The target was a PD-(D/E)XK nuclease family protein from Rickettsieae, or possibly one domain of it: MTLISQELKTEVTIGTNLNDDAKIGRIDLLAIDAKTITIIDYKSDANPPKNRQLVKESYIDQLNFYRHIVAKLYPDNEIICKILWLEGSSFMTIRHC

The starting design was a 71-residue minibinder: MEKFEIEVQVGDKTRRVIAERREDAVHVLSIDPNLGDSLFLLDPDMTPEEIKKVLKERYKEAEELLKEEAQ

Here is the predicted structure of the unmutated complex.
Amino acid sequence: MTLISQELKTEVTIGTNLNDDAKIGRIDLLAIDAKTITIIDYKSDANPPKNRQLVKESYIDQLNFYRHIVAKLYPDNEIICKILWLEGSSFMTIRHC
Amino acid sequence: MEKFEIEVQVGDKTRRVIAERREDAVHVLSIDPNLGDSLFLLDPDMTPEEIKKVLKERYKEAEELLKEEAQ
């Protein structure tokens, strides 16, 4: 049973011009499965927040920007965003609000 | 659905992209083992020539951003 066939892409350039704002970014890690695409952004903050409500708004905005583009490009995949806090090597899932 | 391939010159490198025109956007995908992958959503009514110009500017901006970010 091979339910996990994963493609990993690093440092993926991503951008759009659809909102009259020339905006580009770079996804640290993009994991593509048949059903799910996971966007992972690395953060080196010395004191990572313990919960999602304490995460900097700019980090949330960055992930929502990536999510918007990836979701349109891959409309049949579930898009999951995560922060990897390098201090402590912990993942935090950021749900779309 | 219109699908086409274009080449974009960035500095001394050539990047090949696949563009797919859809109702709400042109979907751009570039897979390059040397230059890296990229994903773009562009205005749905852009001509291939306009797409090439925009991508050239975006890839140039991306390279400049990477040079400045020594994080």

The site centred on a target strand running from Val12 to Thr16. The binder's fourth strand paired with it, binder Leu39 and Leu41 forming backbone hydrogen bonds while their side chains reached a target helix bearing Ile69, Lys72 and Leu73. The binder's helix lay against target Ile24 and Arg26 on another strand. All structures and binding effects described here were computed, and none was measured.

Following H27F/F40L/P44F/A62F, predicted binding to the target was reduced. Binder Phe27 added contact with target Lys72, and Phe62 with target Thr13, Ile14 and Ile24, but Phe44 found no stable partner. On the binder's pairing strand, Leu40 lost the contact that phenylalanine had made with target Thr13, and backbone hydrogen bonds to target Thr16 and Asn17 disappeared. Poorer strand pairing may have outweighed the added packing.

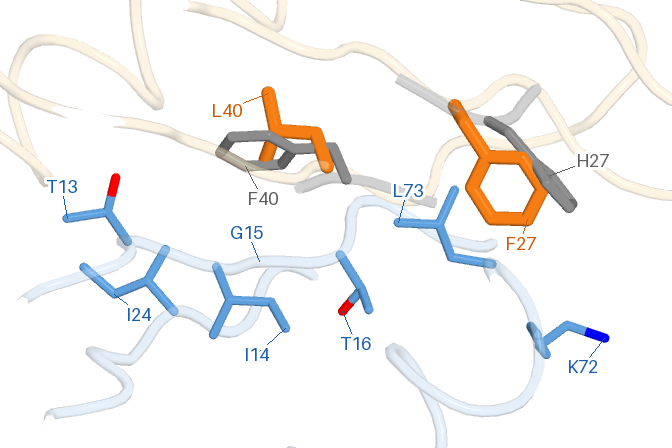
F40L and H27F near target Thr13, Gly15, Lys72 and Leu73, with old side chains gray, new ones orange and target residues blue. Dashes in these pictures mark polar contacts in a single prediction; only those that persist from model to model count as bonds in the text.

Computationally, the binder carrying L39V/L41M/A62L/L66F bound far less favorably than the starting design. The shorter binder Val39 no longer reached target Val12 or Ile14, and Met41 lost target Leu18 and the hydrogen bond to Thr16. On the binder helix, Leu62 gained packing while Phe66 only grazed target Arg26. Replacing the strand leucines was a plausible cause, although no change was isolated.

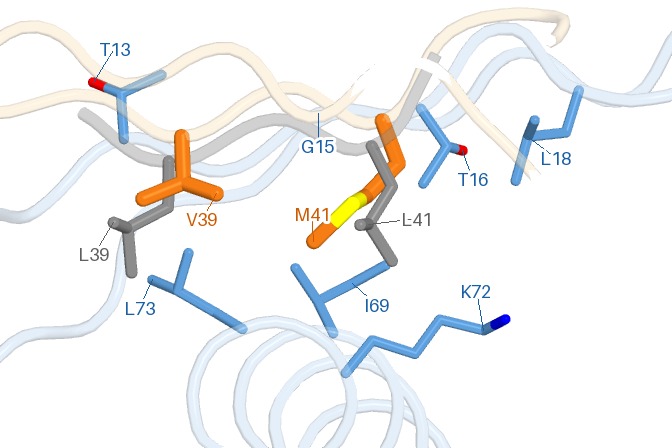
L41M and L39V beside target Thr13, Gly15, Leu18, Ile69 and Leu73.

Binding after K13R/D37P/D43E/R58M was predicted to be stronger, and all four changes were carried forward. Binder Pro37 traded a salt bridge with target Lys9 for packing and kept the backbone bond to target Thr13, perhaps also stiffening its own loop. The longer Glu43 reached target Leu18 and the Asn19 backbone, despite the like charge of target Asp20 nearby. Binder Met58 added target Thr16 and Asn17 to its contacts, whereas Arg13 made no lasting contact. The credit could not be apportioned.

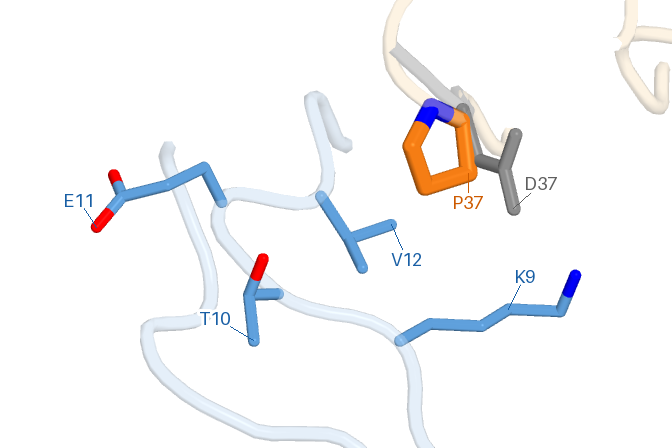
D37P beside target Lys9 through Val12.

Per the model, L29Q/S38A/L42V/A62G probably left recognition of the target intact, and the changes were not kept. Binder Gln29 gained a hydrogen bond to target Tyr74 and contact with Leu73, while Ala38 and Val42 retained their predecessors' partners. The loss of backbone bonds to target Thr16 and Asn17 may have offset the gains.

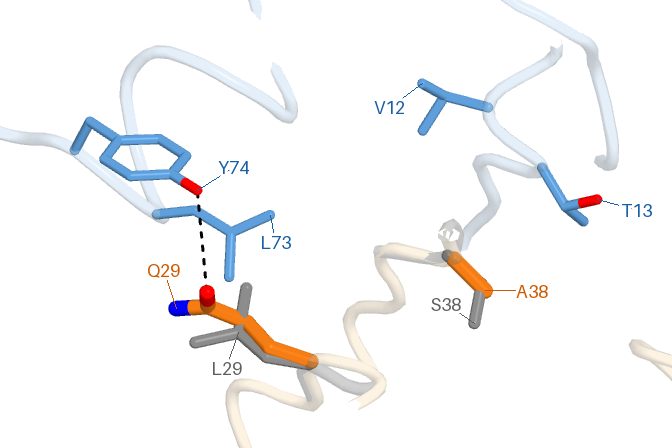
S38A and L29Q near target Val12, Thr13, Leu73 and Tyr74.

Following L29E/L66A, modelled binding was enhanced, making this the best design so far. The contacts did not explain the gain: binder Glu29 only brushed target Lys9 and Tyr74, and Ala66 largely relinquished target Arg26. A longer-range attraction between the glutamate and the lysine was one possibility.

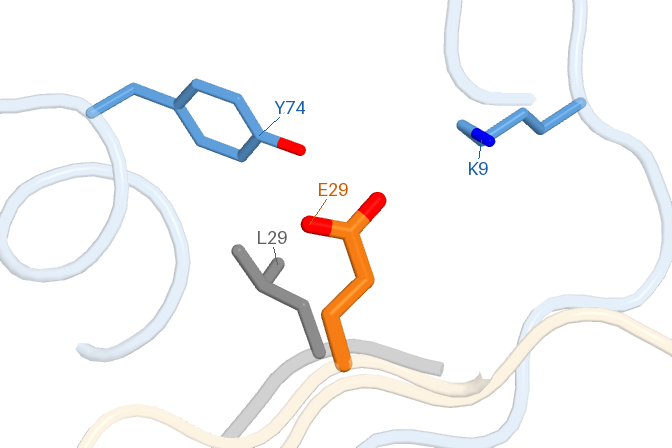
L29E with target Lys9 and Tyr74.

The binder carrying D24N/S38M/L39I/L65A was computed to bind less favorably than the best design so far. Neutral Asn24 on the binder gave up a salt bridge with target Lys72, and Ala65 fell short of target Gly25. Binder Ile39 kept leucine's contacts, and Met38, like serine, hardly met target Thr13. The lost peripheral contacts or the altered shape at position 39 could have contributed.

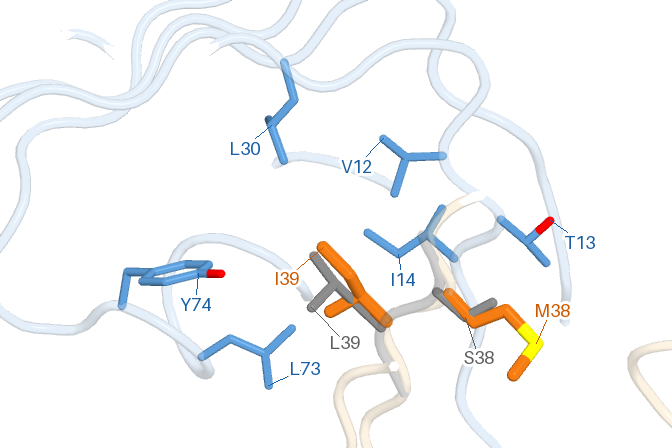
L39I and S38M near target Val12, Thr13, Ile14 and Leu73.

Predicted binding after A25K/H27P/L39Y/L42F was much weaker. Contacts alone did not account for this, since binder Lys25 gained a hydrogen bond to the target Lys72 backbone, Tyr39 added target Lys9, and Phe42 stayed on target Asn17. Binder Pro27, however, drew back from target Leu73. Proline lacks an amide hydrogen and may have disturbed the binder's third strand, while tyrosine may have fitted poorly in leucine's place.

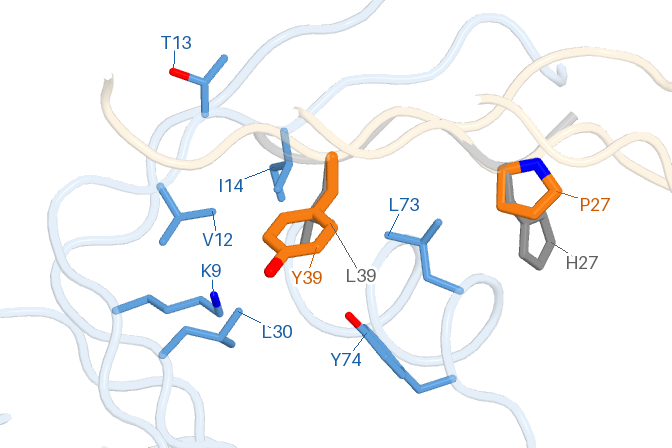
L39Y and H27P among target Lys9, Val12, Leu73 and Tyr74.

According to the model, S38E probably impaired recognition severely. Binder Glu38 rested against target Thr13, which serine had only skimmed, so the contacts offered no explanation. This lone change nevertheless suggested that a long, acidic side chain was poorly suited to the start of the pairing strand.

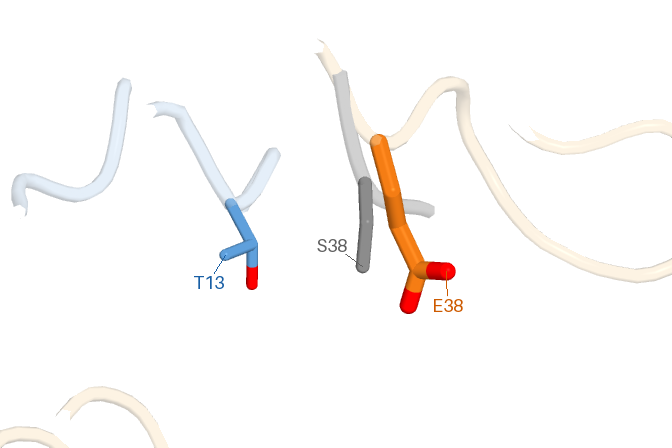
S38E next to target Thr13.

Following L42F, computed binding was essentially unaltered, and leucine was retained. Binder Phe42 touched target Asn17 and Leu18 only lightly, where leucine had packed against Asn17. This tolerance suggested that the earlier loss with A25K/H27P/L39Y/L42F arose from the other changes or from their combination.

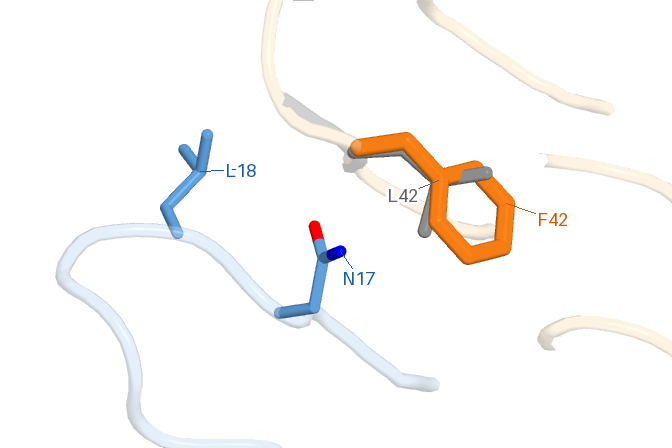
L42F next to target Asn17 and Leu18.

Computationally, the binder carrying H27P/E43K/M58Q/A62G compared unfavorably with the best design so far. Binder Lys43 preserved contacts with target Asn17 and Leu18 despite the charge reversal, and Pro27 still met target Leu73. On the binder helix, Gln58 and Gly62 left only glancing contacts around target Ile24. Looser helix packing, or proline within a strand, may have been responsible.

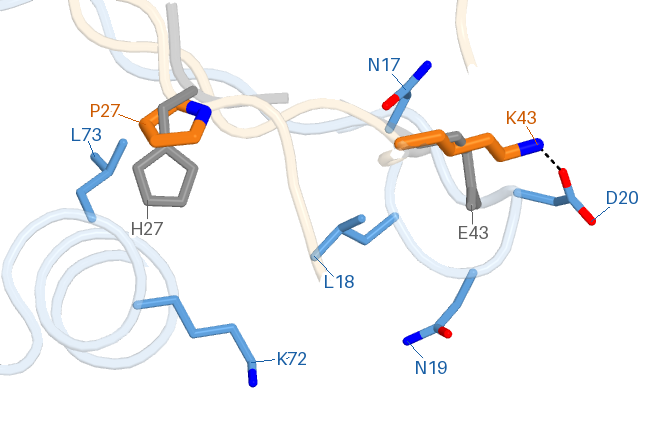
E43K and H27P near target Asn17 through Asp20, Lys72 and Leu73.

Binding after P37N/L39I was expected to be weaker. Binder Asn37 reproduced proline's contacts and Ile39 added target Ile14, but binder Leu41 lost its packing against target Leu73. Both variants containing Ile39 had now fared worse, consistent with a preference for leucine's shape, though a more flexible loop could also have mattered here.

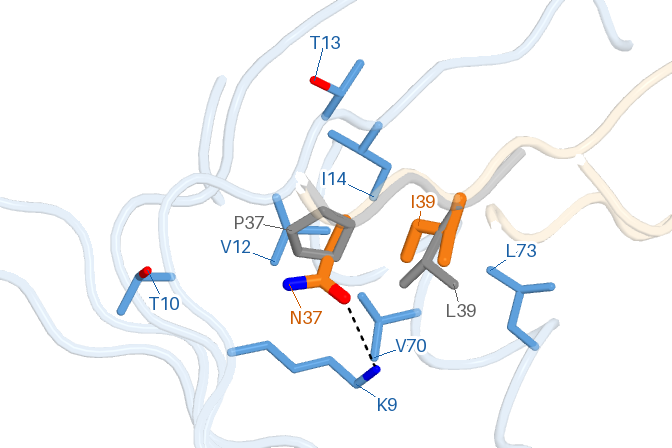
L39I and P37N beside target Lys9, Val12, Ile14 and Leu73.

Per the model, E43I/E69T probably impaired recognition greatly. The binder could no longer be placed reliably, so no new contacts could be read. Binder Glu43 had lain against target Asn17 and Leu18, and Glu69 had formed a salt bridge with target Arg26; either replacement might have been costly.

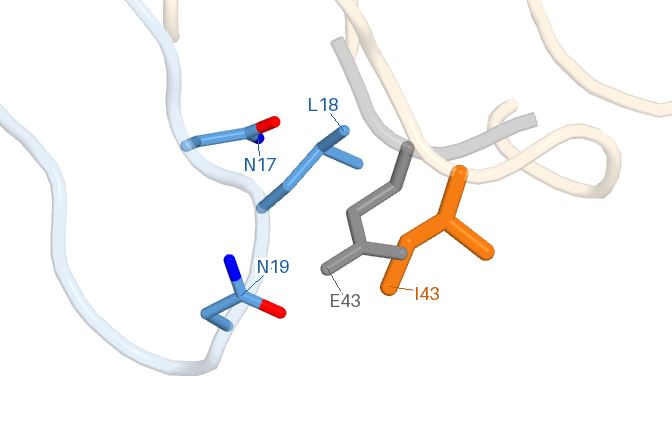
E43I laid onto the earlier design's pose, near target Asn17, Leu18 and Asn19.

Following A66K, predicted binding was about the same, and alanine stayed. Binder Lys66 exchanged a faint contact with target Arg26 for one with target Glu11, without forming a salt bridge. The position appeared peripheral.

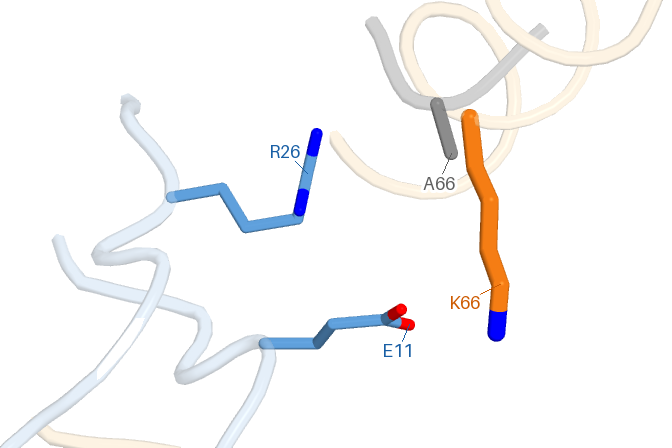
A66K with target Glu11 and Arg26.

The binder carrying L39R/L65Y was modelled as binding far less favorably than the best design so far, and no dependable arrangement of the complex emerged. Binder Leu39 had lain against target Val12 and Leu73, and Leu65 against target Gly25. Burying arginine's charge among hydrophobic residues was a likely penalty, although the bulkier Tyr65 could not be excluded.

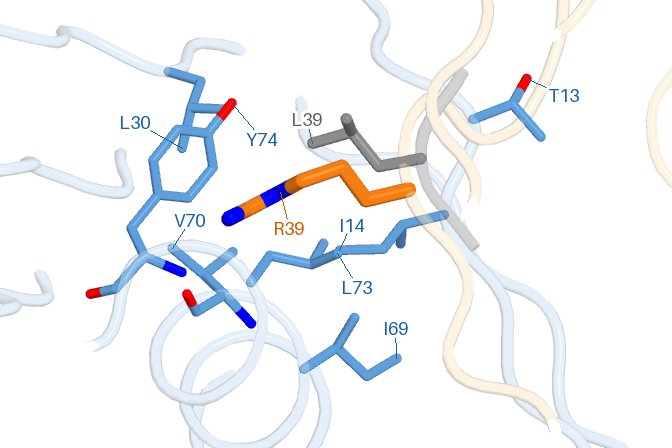
L39R superimposed on the earlier design's pose, among target Ile14, Leu30, Ile69, Val70 and Leu73.

Computed binding after L42M/E43V was much weaker, with the binder's placement left uncertain. Both original residues had contacted target Asn17. Since binder position 42 had tolerated phenylalanine and valine, suspicion fell on Val43, which, like Ile43 before it, put a branched hydrophobic side chain beside a largely polar target loop. Neither was tested alone.

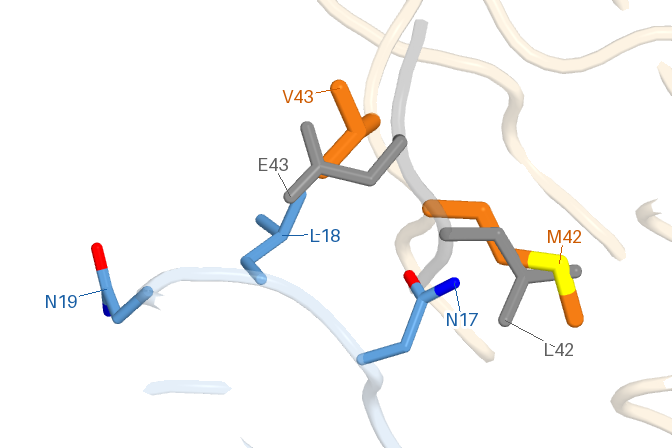
E43V and L42M laid onto the earlier design's pose, beside target Asn17, Leu18 and Asn19.

In the model, P37I/A62L probably impaired recognition of the target. Binder Ile37 kept proline's contacts and Leu62 added target Thr13, so the contacts left the decline unexplained. Lost loop rigidity or crowding beneath the binder helix was conceivable.

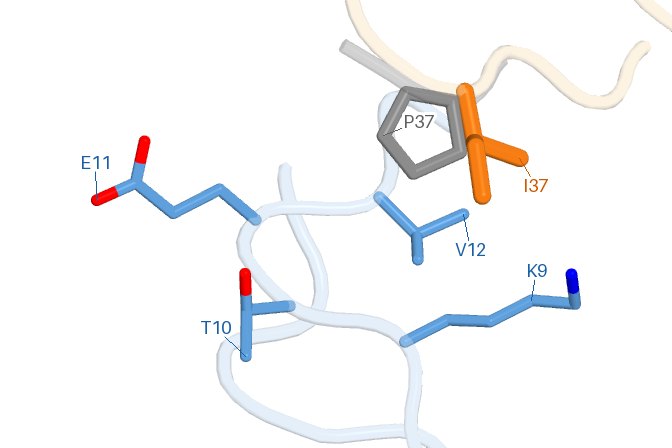
P37I alongside target Lys9 through Val12.

Following F40H/L65N, predicted binding was sharply reduced, and the complex could not be modelled with confidence. Binder Phe40 had covered target Thr13, Gly15 and Ile24, with Leu65 against target Gly25. Glycine leaves the backbone exposed for a large nonpolar side chain to cover, and the more polar replacements probably did this poorly.

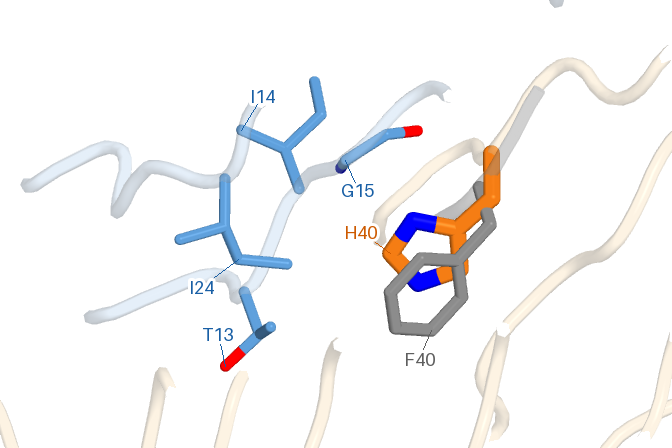
F40H superimposed on the earlier design's pose, over target Thr13, Ile14, Gly15 and Ile24.

Computationally, the binder carrying H27A bound more favorably than the best design so far, and the change was kept. Binder Ala27 surrendered most of histidine's contact with target Leu73, but binder Arg22 gained hydrogen bonds to the backbone of target Lys72 and Leu73. The smaller side chain may have eased the approach to the target helix. Similar Arg22 bonds had appeared in poorer variants carrying Phe27 or Pro27 among other changes, so such bonds did not guarantee a gain.

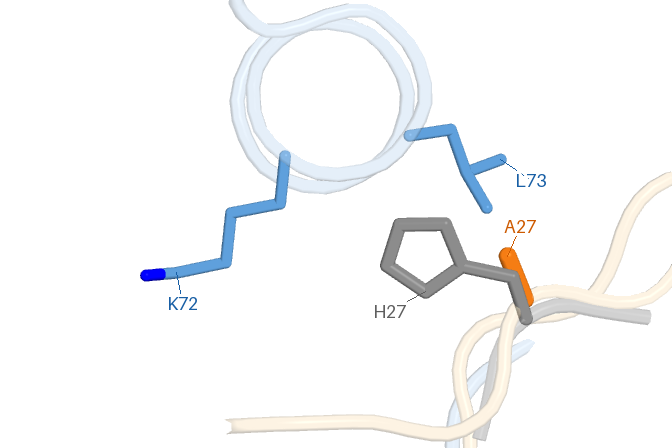
H27A beside target Lys72 and Leu73.

The best design overall carried K13R/H27A/L29E/D37P/D43E/R58M/L66A and was predicted, with a confidently modelled interface, to bind far better than the start: MEKFEIEVQVGDRTRRVIAERREDAVAVESIDPNLGPSLFLLEPDMTPEEIKKVLKEMYKEAEELAKEEAQ

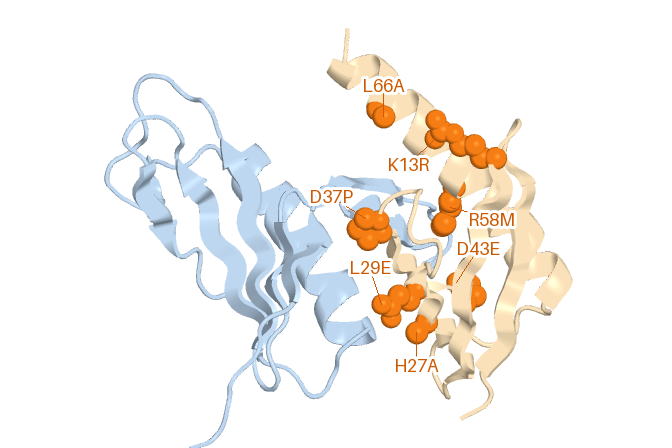
The whole final complex, with the target pale blue, the binder pale orange and side chains differing from the start as orange spheres.

Taken together, the predictions favored a binder that paired its backbone with target Thr13 through Asn17 and supported that pairing with nonpolar side chains. Binder Leu39 and Leu41 carried the packing toward target Val12, Leu18, Ile69 and Leu73, while aromatic Phe40 covered target Thr13 and Gly15. Around this core, the favored binder had a small residue at position 27, the only gain isolated by a single change, with Arg22 bonding to the target helix. It also had proline at 37, glutamate at 43 and methionine at 58, which were beneficial as part of a group, as were Glu29 and Ala66. Binder positions 42 and 66 allowed some variety. The predictions argued against glutamate at 38 and, less directly, against replacing Leu39, proline at 27, valine or isoleucine at 43, and polar residues at 40 and 65.